Target, the DUF4375 domain-containing protein from the Telluria group: MPRYSDHYLAQLLAQRDYLALVDLQGVASGWEGFDKNLPSFGWPCPIFVVFELVTWLAQADRSGVWTYYEATPVARSDCVLTTLDSLGAVEFHQQYARGKERWQNYEESEKLDKWIRENEQTLIDWAFTVLIDHPAELASVCD

Starting binder: MIVEIYYPVRRRGETTYYRLLIFLDDDDNVVDMREEEIDEDEGEEGVNTVRFPDSGRTIPVPESFQRFLAMSQRALFRAAAQFVRKLLARQ

Predicted starting complex, target first:
């Protein structure tokens, strides 16, 4: 199976923006047999959490963050929480956990949507620190 | 070639149905994309399917990709382009 080049990955990491994250997510977590390598309940995989963040941000933007939680299996969101905890991402962990617990409550969901809008760039910046800190794992997921 | 993807987008108290039109050149590069809101009857008939109008082929959207169809348009267009290229590369 052809592998994405190191040059392409380096280009996306240098681009360092939202669309680069979406491109990386599409490469790694697409629909086909590649999903065998993206466990539904999560490896303790920092790269996987970055891709979940992209989905979380994009669904919050289009329809509201409640749609992310409604569509996300509990085992997967449990793995996201465990991984965020191990990465020391305290505020992101707290907000994600609140959403996971309270997404059906309209007022809580809207508060989280507002927080997400206000912190989007900070979350994107954090995501790239994770990607840069785990280069072998990133290369493996994109293979 | 044209590939069509049919999907619902749920919001509070409503569902909107969309069709994503993906235009590819002879090298399977995406050259244009358009998302169109469609009426409920058409949307329900085609929900979560990929259609190839030139051949008449229809396949289901894989569950692993369905969650991506509810993303914002700019993210969706990126994800859908990669999805279609991978789909066509399989055969």
């Amino acid at each position: 199976m052809p592998r994405y080049s190191d040059h392409y990955l380096a280009q996306l990491l240098a681009q360092r923006d939202y669309l680069a994250l979406v491109d990386l997510q599409g490469v790694a977590s697409g629909w086909e047999g590649f999903d065998k390598n993206l466990p539904s309940f999560g490896w303790p995989c920092p790269i996987f959490v970055v891709f979940e963040l992209v989905t979380w941000l994009a669904q919050a933007d289009r329809s509201g963050v409640w749609t992310y939680y409604e569509a996300t299996p509990v085992a997967r969101s449990d793995c996201v929480l465990t991984t965020l905890d191990s990465l020391g991402a305290v505020e992101f962990h707290q907000q994600y956990a609140r959403g996971k617990e309270r997404w059906q409550n309209y007022e809580e969901s809207e508060k989280l949507d507002k927080w997400i809008r206000e912190n989007e760039q900070t979350l994107i910046d954090w995501a790239f620190t994770v990607l840069i800190d785990h280069p072998a794992e990133l290369a493996s997921v994109c293979d | 070639m044209i590939v069509e993807i049919y999907y619902p987008v749920r919001r509070r108290g409503e569902t909107t149905y969309y069709r994503l039109l993906i235009f590819l050149d002879d090298d399977d590069n995406v050259v244009d994309m358009r998302e169109e809101e469609i009426d409920e009857d058409e949307g329900e008939e085609g929900v979560n399917t990929v259609r190839f109008p030139d051949s008449g082929r229809t396949i289901p959207v894989p569950e692993s990709f369905q969650r991506f169809l509810a993303m914002s348009q700019r993210a969706l267009f990126r994800a859908a382009a990669q999805f279609v290229r991978k789909l066509l590369a399989r055969q």

All structures and binding outcomes described here are computational predictions, not measurements.

## Design 1: V9M

Here V9M is examined, and predicted binding is diminished by it. In the starting binder, Val9 lies in the first strand against target Arg62. With methionine there, the complex cannot be modelled reliably. The site may suit a short, β-branched side chain better than a long, flexible one.

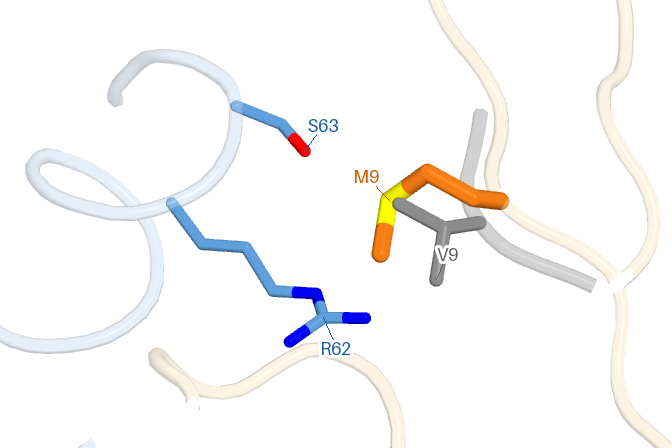
V9M near target Arg62 and Ser63, with the old side chain in gray, the new one in orange and target residues in blue. These views use one predicted model apiece and draw its polar contacts as dashes; the text goes by what most predictions agree on, which may be fewer bonds.

## Design 2: R12Y

Under the R12Y variant, interaction with the target is predicted to be favoured. Binder loop residue Arg12 rests on target Tyr106 and hydrogen-bonds to Ser109. Tyrosine keeps both interactions, adds packing against target Gly64, Trp66, Ser109 and Glu110, and hydrogen-bonds to Asp113. A broad ring with a polar tip plausibly suits this partly aromatic, partly polar patch. The variant becomes the current lead.

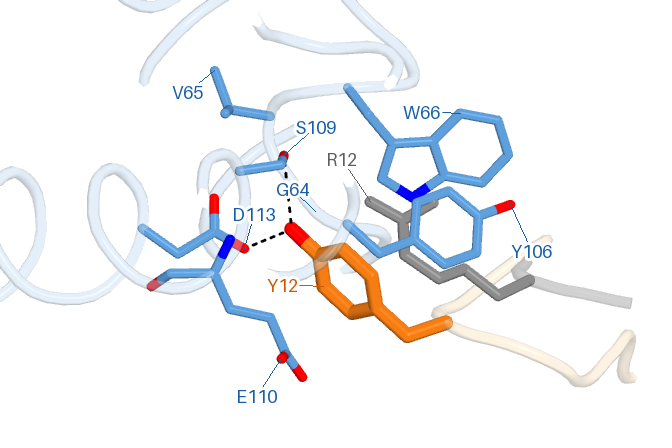
R12Y with target Gly64, Trp66, Tyr106, Ser109, Glu110 and Asp113.

## Design 3: V9M

When V9M is introduced into the current lead, which now carries Tyr12, predicted binding is greatly weakened. Binder Val9 again starts out against target Arg62, and methionine again leaves no dependable binding arrangement. The same result in two backgrounds suggests that the position itself accommodates methionine poorly.

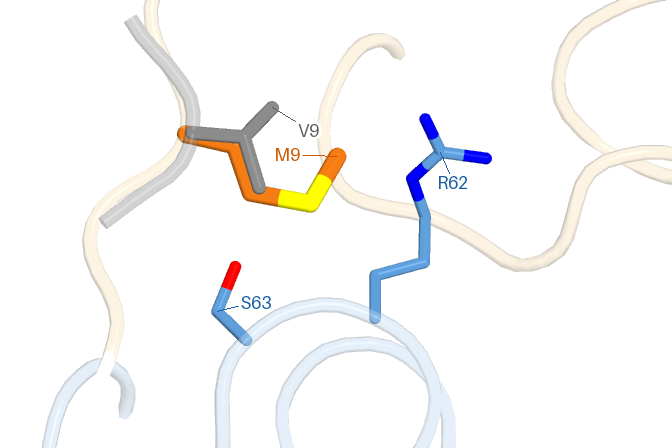
V9M in the Tyr12 background, near target Arg62 and Ser63.

## Design 4: S72D/A79W

The S72D/A79W change helps predicted binding. In the loop before the binder's third helix, Asp72 preserves the serine's hydrogen bond to target Tyr18, its backbone bond to Ala58 and its contact with Asp61. It also packs against Tyr18 and Ala58, although its charge now lies near that of Asp61. Within the helix, Ala79 has no stable partner and Trp79 only grazes target Gly26. Neither substitution can be credited separately, and both pass into the current lead.

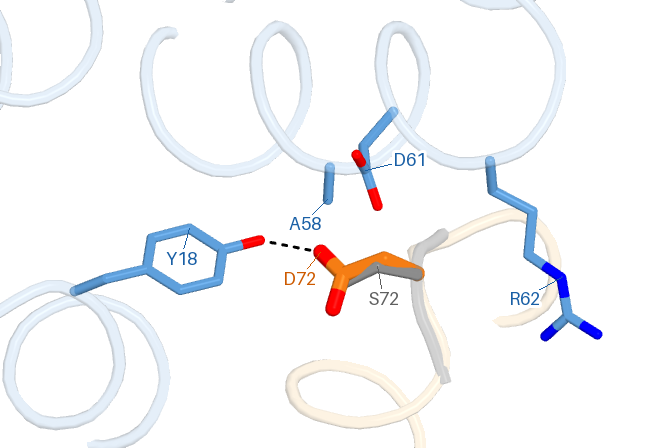
S72D with target Tyr18, Ala58, Asp61 and Arg62.

## Design 5: D72A/A75D

The D72A/A75D variant is predicted to bind far less strongly than the current lead. Binder Ala72 gives up the aspartate's interactions with target Tyr18, Ala58 and Asp61, making a backbone hydrogen bond to Arg62 instead. In the third helix, Asp75 keeps the alanine's packing on target Tyr18 and Val22 and hydrogen-bonds to Tyr18. The binder shifts, and its first strand loses contacts with target Arg62, Ser63 and Trp66. Either the lost anchor at 72 or a charge against nonpolar Val22 could be responsible.

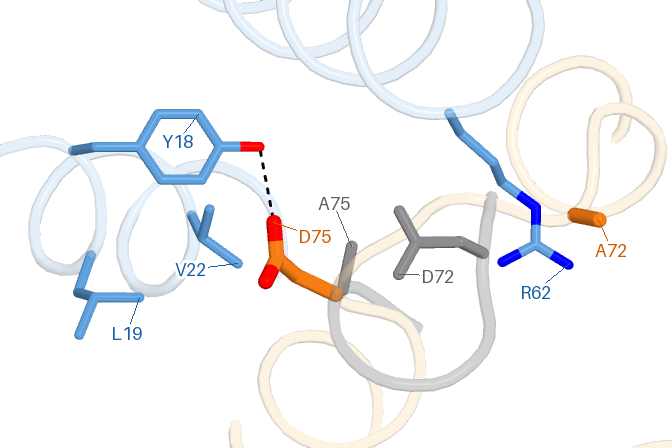
D72A/A75D near target Tyr18, Leu19, Val22 and Arg62, with the old binder superposed on the new pose.

## Design 6: Y12G/K86Y

Here Y12G/K86Y is examined, and modelled binding is diminished by the pair. Glycine removes the binder loop's ring from the patch around target Tyr106, leaving only a faint contact with Trp66. In the third helix, Tyr86 still lies against target Trp31 but lacks the lysine's hydrogen bonds to the Gly26 and Val27 backbone. Both sites lose interactions, so the cost cannot be assigned to one.

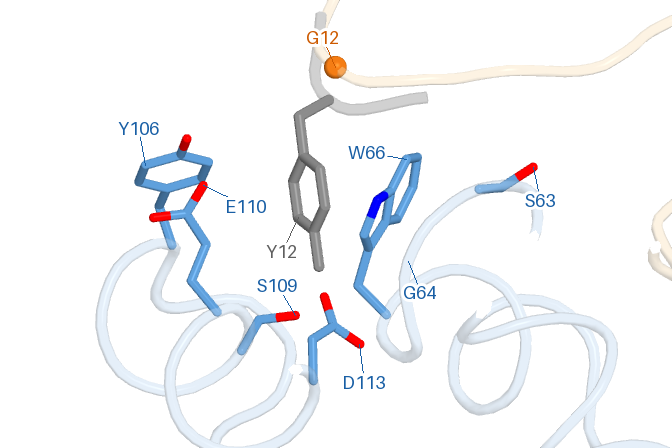
Y12G with target Gly64, Trp66, Tyr106, Ser109, Glu110 and Asp113.

## Design 7: K86I

Under the K86I variant, predicted interaction with the target is essentially unaffected. Isoleucine retains binder Lys86's packing on target Gly30 and Trp31 but cannot reproduce its hydrogen bonds to the target backbone. Those bonds therefore appear dispensable, which points tentatively to Y12G as the costlier half of design 6. The current lead keeps Lys86.

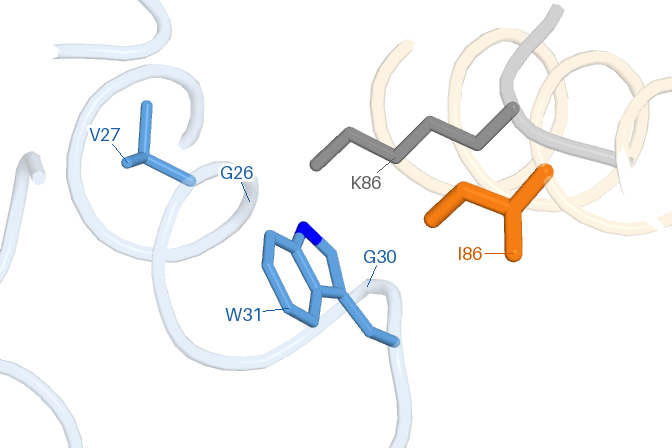
K86I with target Gly26, Val27, Gly30 and Trp31.

## Design 8: Y18F/R74Y/R90V

When Y18F/R74Y/R90V is introduced into the current lead, predicted binding is weakened. Position 18, in the binder's second strand, only brushes target Arg62 with either ring. In the third helix, Arg74 lies against target Tyr18 whereas Tyr74 lies against Leu19, and Val90 loses the arginine's contact with target Trp31. Removing two positive charges may also matter on this acid-rich target, but the effects are not separated.

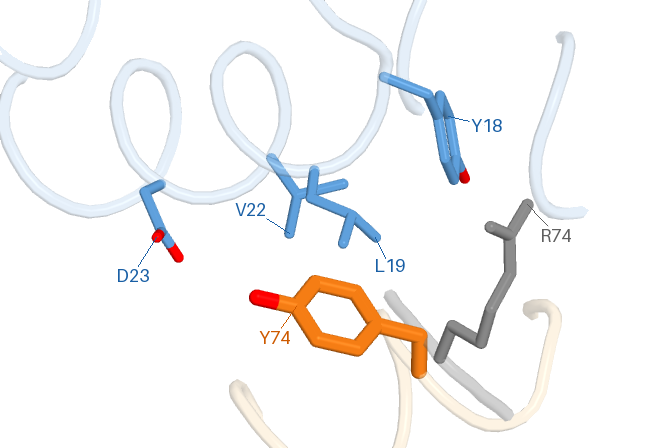
R74Y with target Tyr18, Leu19, Val22 and Asp23.

## Design 9: V9E/R11V/M71D

The V9E/R11V/M71D change severely hurts predicted binding, and no reliable complex emerges. In the current lead, all three binder positions lie near target Arg62: Val9 rests against it, Arg11 brings a like charge close, and loop residue Met71 bonds to it through the backbone while packing on Ala58. Acids might seem good partners for an arginine, but here they replace nonpolar packing groups and may be costly to bury.

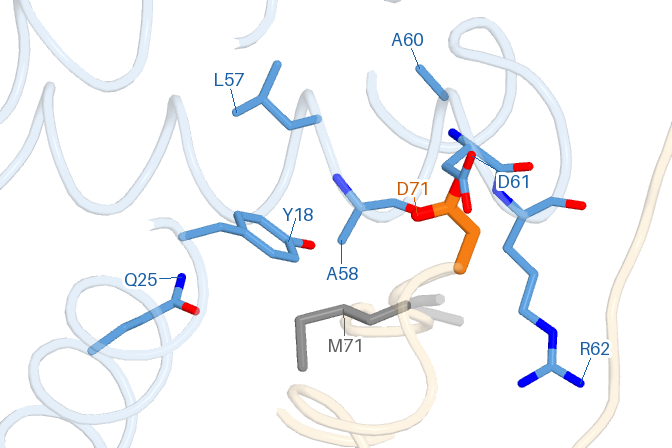
M71D near target Ala58, Asp61 and Arg62, with the variant superposed on the earlier design's pose.

## Design 10: Y18G/R78L

The Y18G/R78L variant is expected to bind less strongly than the current lead. In the binder's third helix, Arg78 lies across target Leu19, Val22 and Asp23 and forms a salt bridge with Asp23. Leucine keeps the Val22 and Asp23 packing but loses the rest. Binder Gly18 loses the tyrosine's marginal contact with target Arg62 and may loosen the sheet, since neighbouring Val9, Arg10 and Tyr12 also shed contacts. Either substitution could contribute.

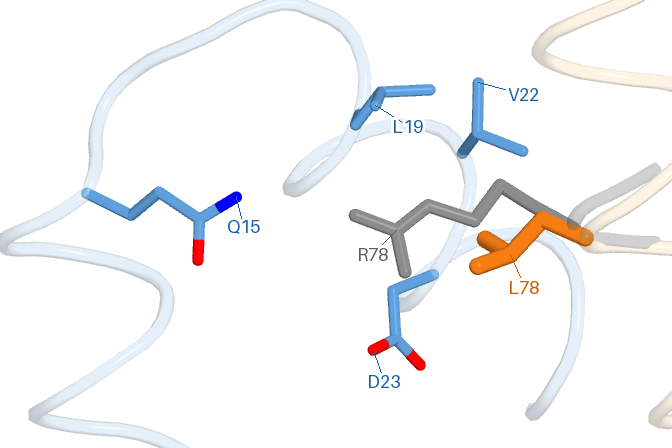
R78L with target Gln15, Leu19, Val22 and Asp23.

## Design 11: W79Y

Here W79Y is examined, and predicted binding is about the same with it. Whereas binder Trp79 just reaches target Gly26, tyrosine packs against Val22, Gln25 and Gly26 and hydrogen-bonds to Gln25. Elsewhere, binder Arg67 gains hydrogen bonds but loses its salt bridge with target Glu52, so gains and losses may cancel. Trp79 stays in the current lead.

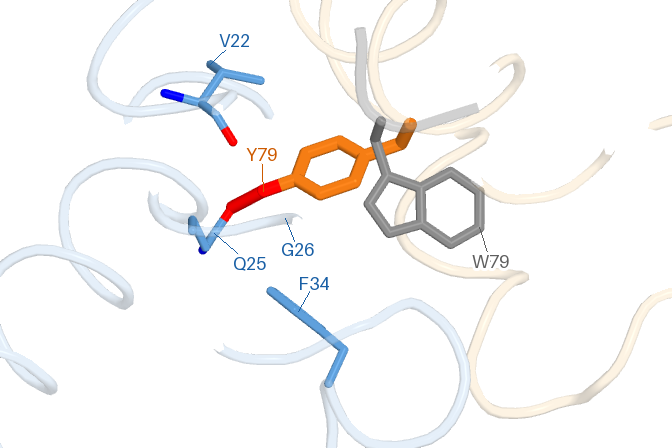
W79Y with target Val22, Gln25, Gly26 and Phe34.

## Design 12: R11M

Under the R11M variant, interaction with the target is predicted to be favoured. Arg11, in the binder's first strand, places a positive charge close to target Arg62. Methionine is uncharged and makes only light contact with target Ser63 and Trp66. Neighbouring Tyr12 actually loses its contacts with target Gly64 and Ser109, so relief of repulsion is a likelier explanation than better packing. The variant becomes the current lead.

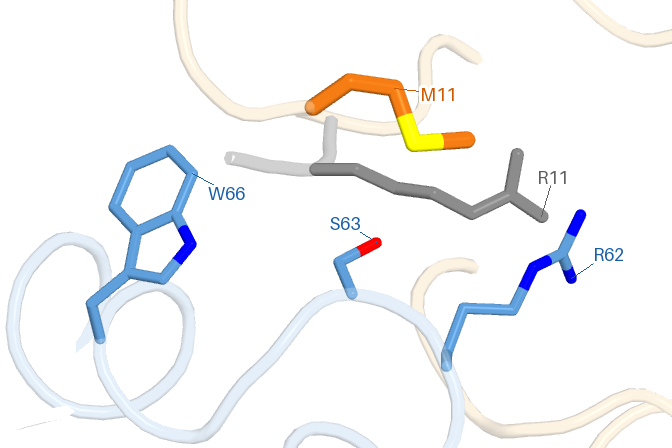
R11M with target Arg62, Ser63 and Trp66.

## Design 13: W79A

When W79A is introduced into the current lead, predicted binding is left essentially unchanged. The binder's tryptophan skims target Gly26 and Ser29, and alanine has no lasting target contact. Position 79 thus seems to contribute little, suggesting that S72D supplied the gain in design 4. Trp79 is retained.

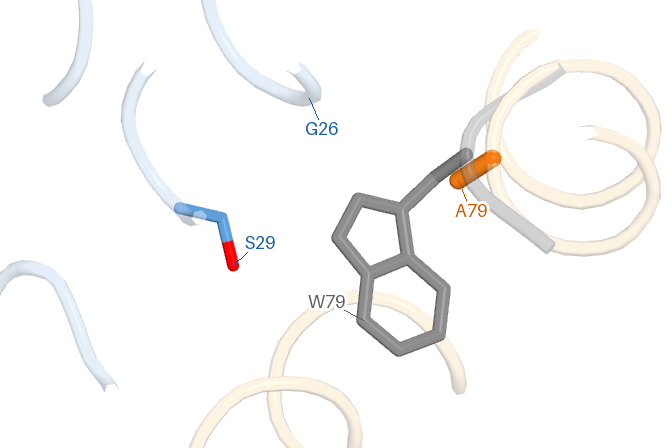
W79A with target Gly26 and Ser29.

## Design 14: P62Y

The P62Y change greatly hurts predicted binding, leaving the binder without a well-defined placement. Pro62, in the loop before the binder's second helix, has no persistent target contact in the current lead, so lost contacts do not explain the result. Proline may hold the loop in shape, or tyrosine may be too bulky here.

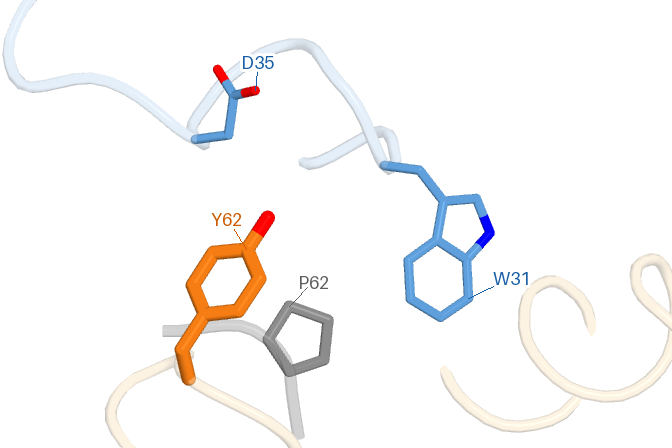
P62Y near target Trp31 and Asp35, with the variant superposed on the earlier design's pose.

## Design 15: Y18H/Q73D/Q82L

The Y18H/Q73D/Q82L variant is predicted to bind much less strongly than the current lead. In the binder's third helix, Gln82 packs on target Gly26 and hydrogen-bonds to the backbone of Asp23 and Val27, and leucine does neither. Binder His18 loses the tyrosine's slight contact with target Arg62. Binder Asp73 turns the glutamine's glancing contact with Arg62 into a salt bridge, but binder Glu35 loses its own bridge to that residue. The missing glutamine bonds are a plausible cause, though not an isolated one.

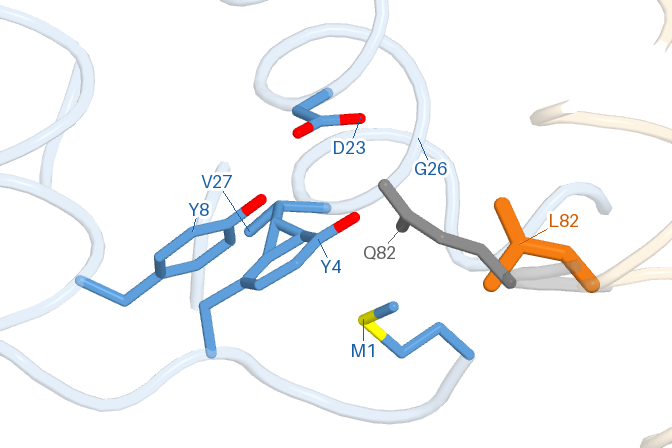
Q82L with target Tyr4, Tyr8, Asp23, Gly26 and Val27.

## Design 16: Y18F/L87D

Here Y18F/L87D is examined, and modelled binding is sharply diminished by it. Binder Phe18 grazes target Arg62 just as tyrosine does. Late in the third helix, Leu87 rests on target Trp31, whereas aspartate makes no stable contact, and binder Gln82, Phe83 and Lys86 also lose interactions. A charge at this nonpolar position is the more obvious suspect, although Y18F is not tested alone.

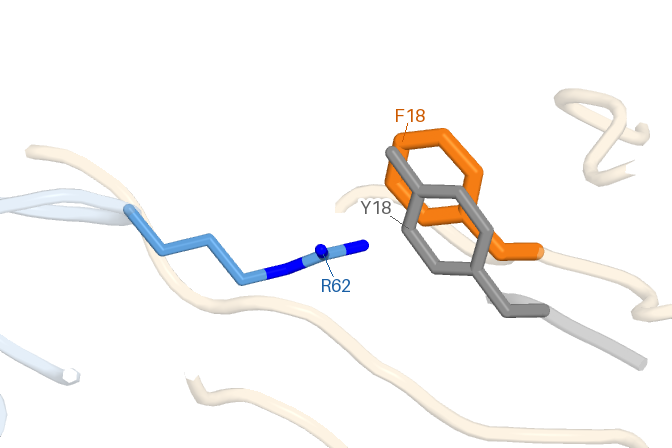
Y18F with target Arg62.

## Design 17: L87E

Under the L87E variant, interaction with the target is predicted to be strongly disfavoured, with no credible bound arrangement. This isolates an acid at binder position 87 as sufficient for a large loss. Leu87's contact with target Trp31 also disappears in designs 7 and 13 without penalty, so the damage probably comes from the charge itself, perhaps by disturbing helix packing or repelling the acidic target surface.

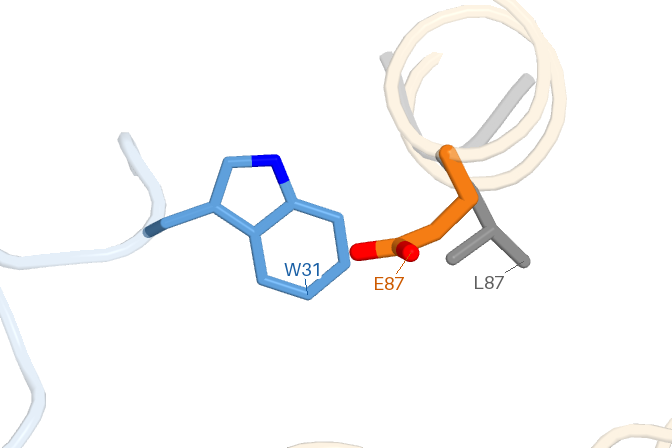
L87E near target Trp31, with the variant superposed on the earlier design's pose.

## Design 18: Y12R/T16V/D72E

When Y12R/T16V/D72E is introduced into the current lead, predicted binding is improved. Binder Tyr12 by now packs only on target Trp66 and Tyr106, and arginine keeps both contacts while restoring the hydrogen bond to Ser109. The longer Glu72 retains the aspartate's interactions with target Tyr18, Ala58 and Asp61 and also packs against Arg62. Position 16, in the binder's second strand, has no steady partner on the target before or after, though valine generally suits a strand. The individual contributions are unresolved, and all three enter the current lead.

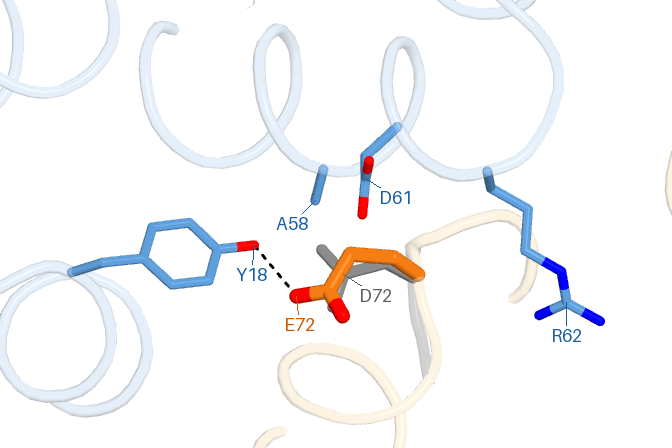
D72E with target Tyr18, Ala58, Asp61 and Arg62.

## Design 19: L69E

The L69E change hurts predicted binding. Position 69, in the binder's second helix, makes only marginal contact with target Arg62 as either residue, and glutamate forms no salt bridge. Nearby, binder Phe65 loses its packing on target Ser29 and Gly30, and Arg67 its packing on Ala71. Leucine may therefore help to position this helix. The substitution is not kept.

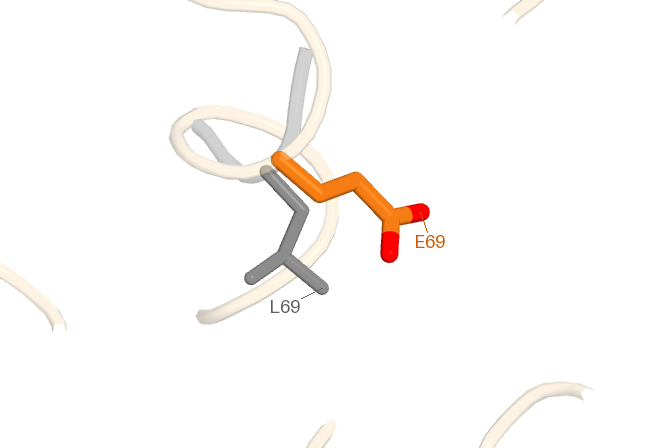
L69E, with no target residue close enough to be drawn.

## Final design and target preferences

Design 18 is the best overall and is predicted to bind far more strongly than the starting binder, with a confidently modelled interface. Its net substitutions are R11M/T16V/S72E/A79W.

Final binder: MIVEIYYPVRMRGETVYYRLLIFLDDDDNVVDMREEEIDEDEGEEGVNTVRFPDSGRTIPVPESFQRFLAMEQRALFRWAAQFVRKLLARQ

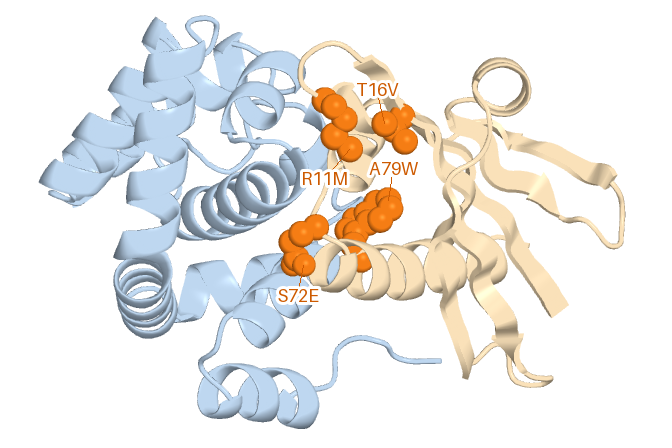
The final complex, with the target in pale blue, the binder in pale orange and side chains that differ from the start as orange spheres.

Around target Arg62, the predictions favour compact valine at binder position 9 and an uncharged residue such as methionine at 11, with binder Glu35 supplying a salt bridge. Binder Arg10 packs on target Trp66 and pairs with Glu70. Position 12 appears to need a large side chain with a polar tip against target Trp66 and Tyr106, with tyrosine and arginine each serving in a different background.

In the middle of the interface, binder Phe65 and Phe68 provide aromatic packing, Arg67 pairs with target Glu52, and Met71 rests on target Ala58. The favoured designs carry an acid at 72, glutamate in the best, that packs closely and hydrogen-bonds to target Tyr18. Along the third helix they keep small Ala75 against target Val22, Arg78 paired with target Asp23, and Gln82 bonded to the target backbone, although these are varied only in combination. Position 79 tolerates alanine, tyrosine or tryptophan, and 86 tolerates isoleucine.

The predictions disfavour methionine at binder position 9, tyrosine in place of Pro62, and acids in place of Leu69 or Leu87. Acids at 9, 71 or 75, and any replacement of binder Tyr18, occur only in weaker multi-substitution designs and warrant caution. Overall, the modelled target rewards removing a like charge beside Arg62, but not trading nonpolar side chains for acids.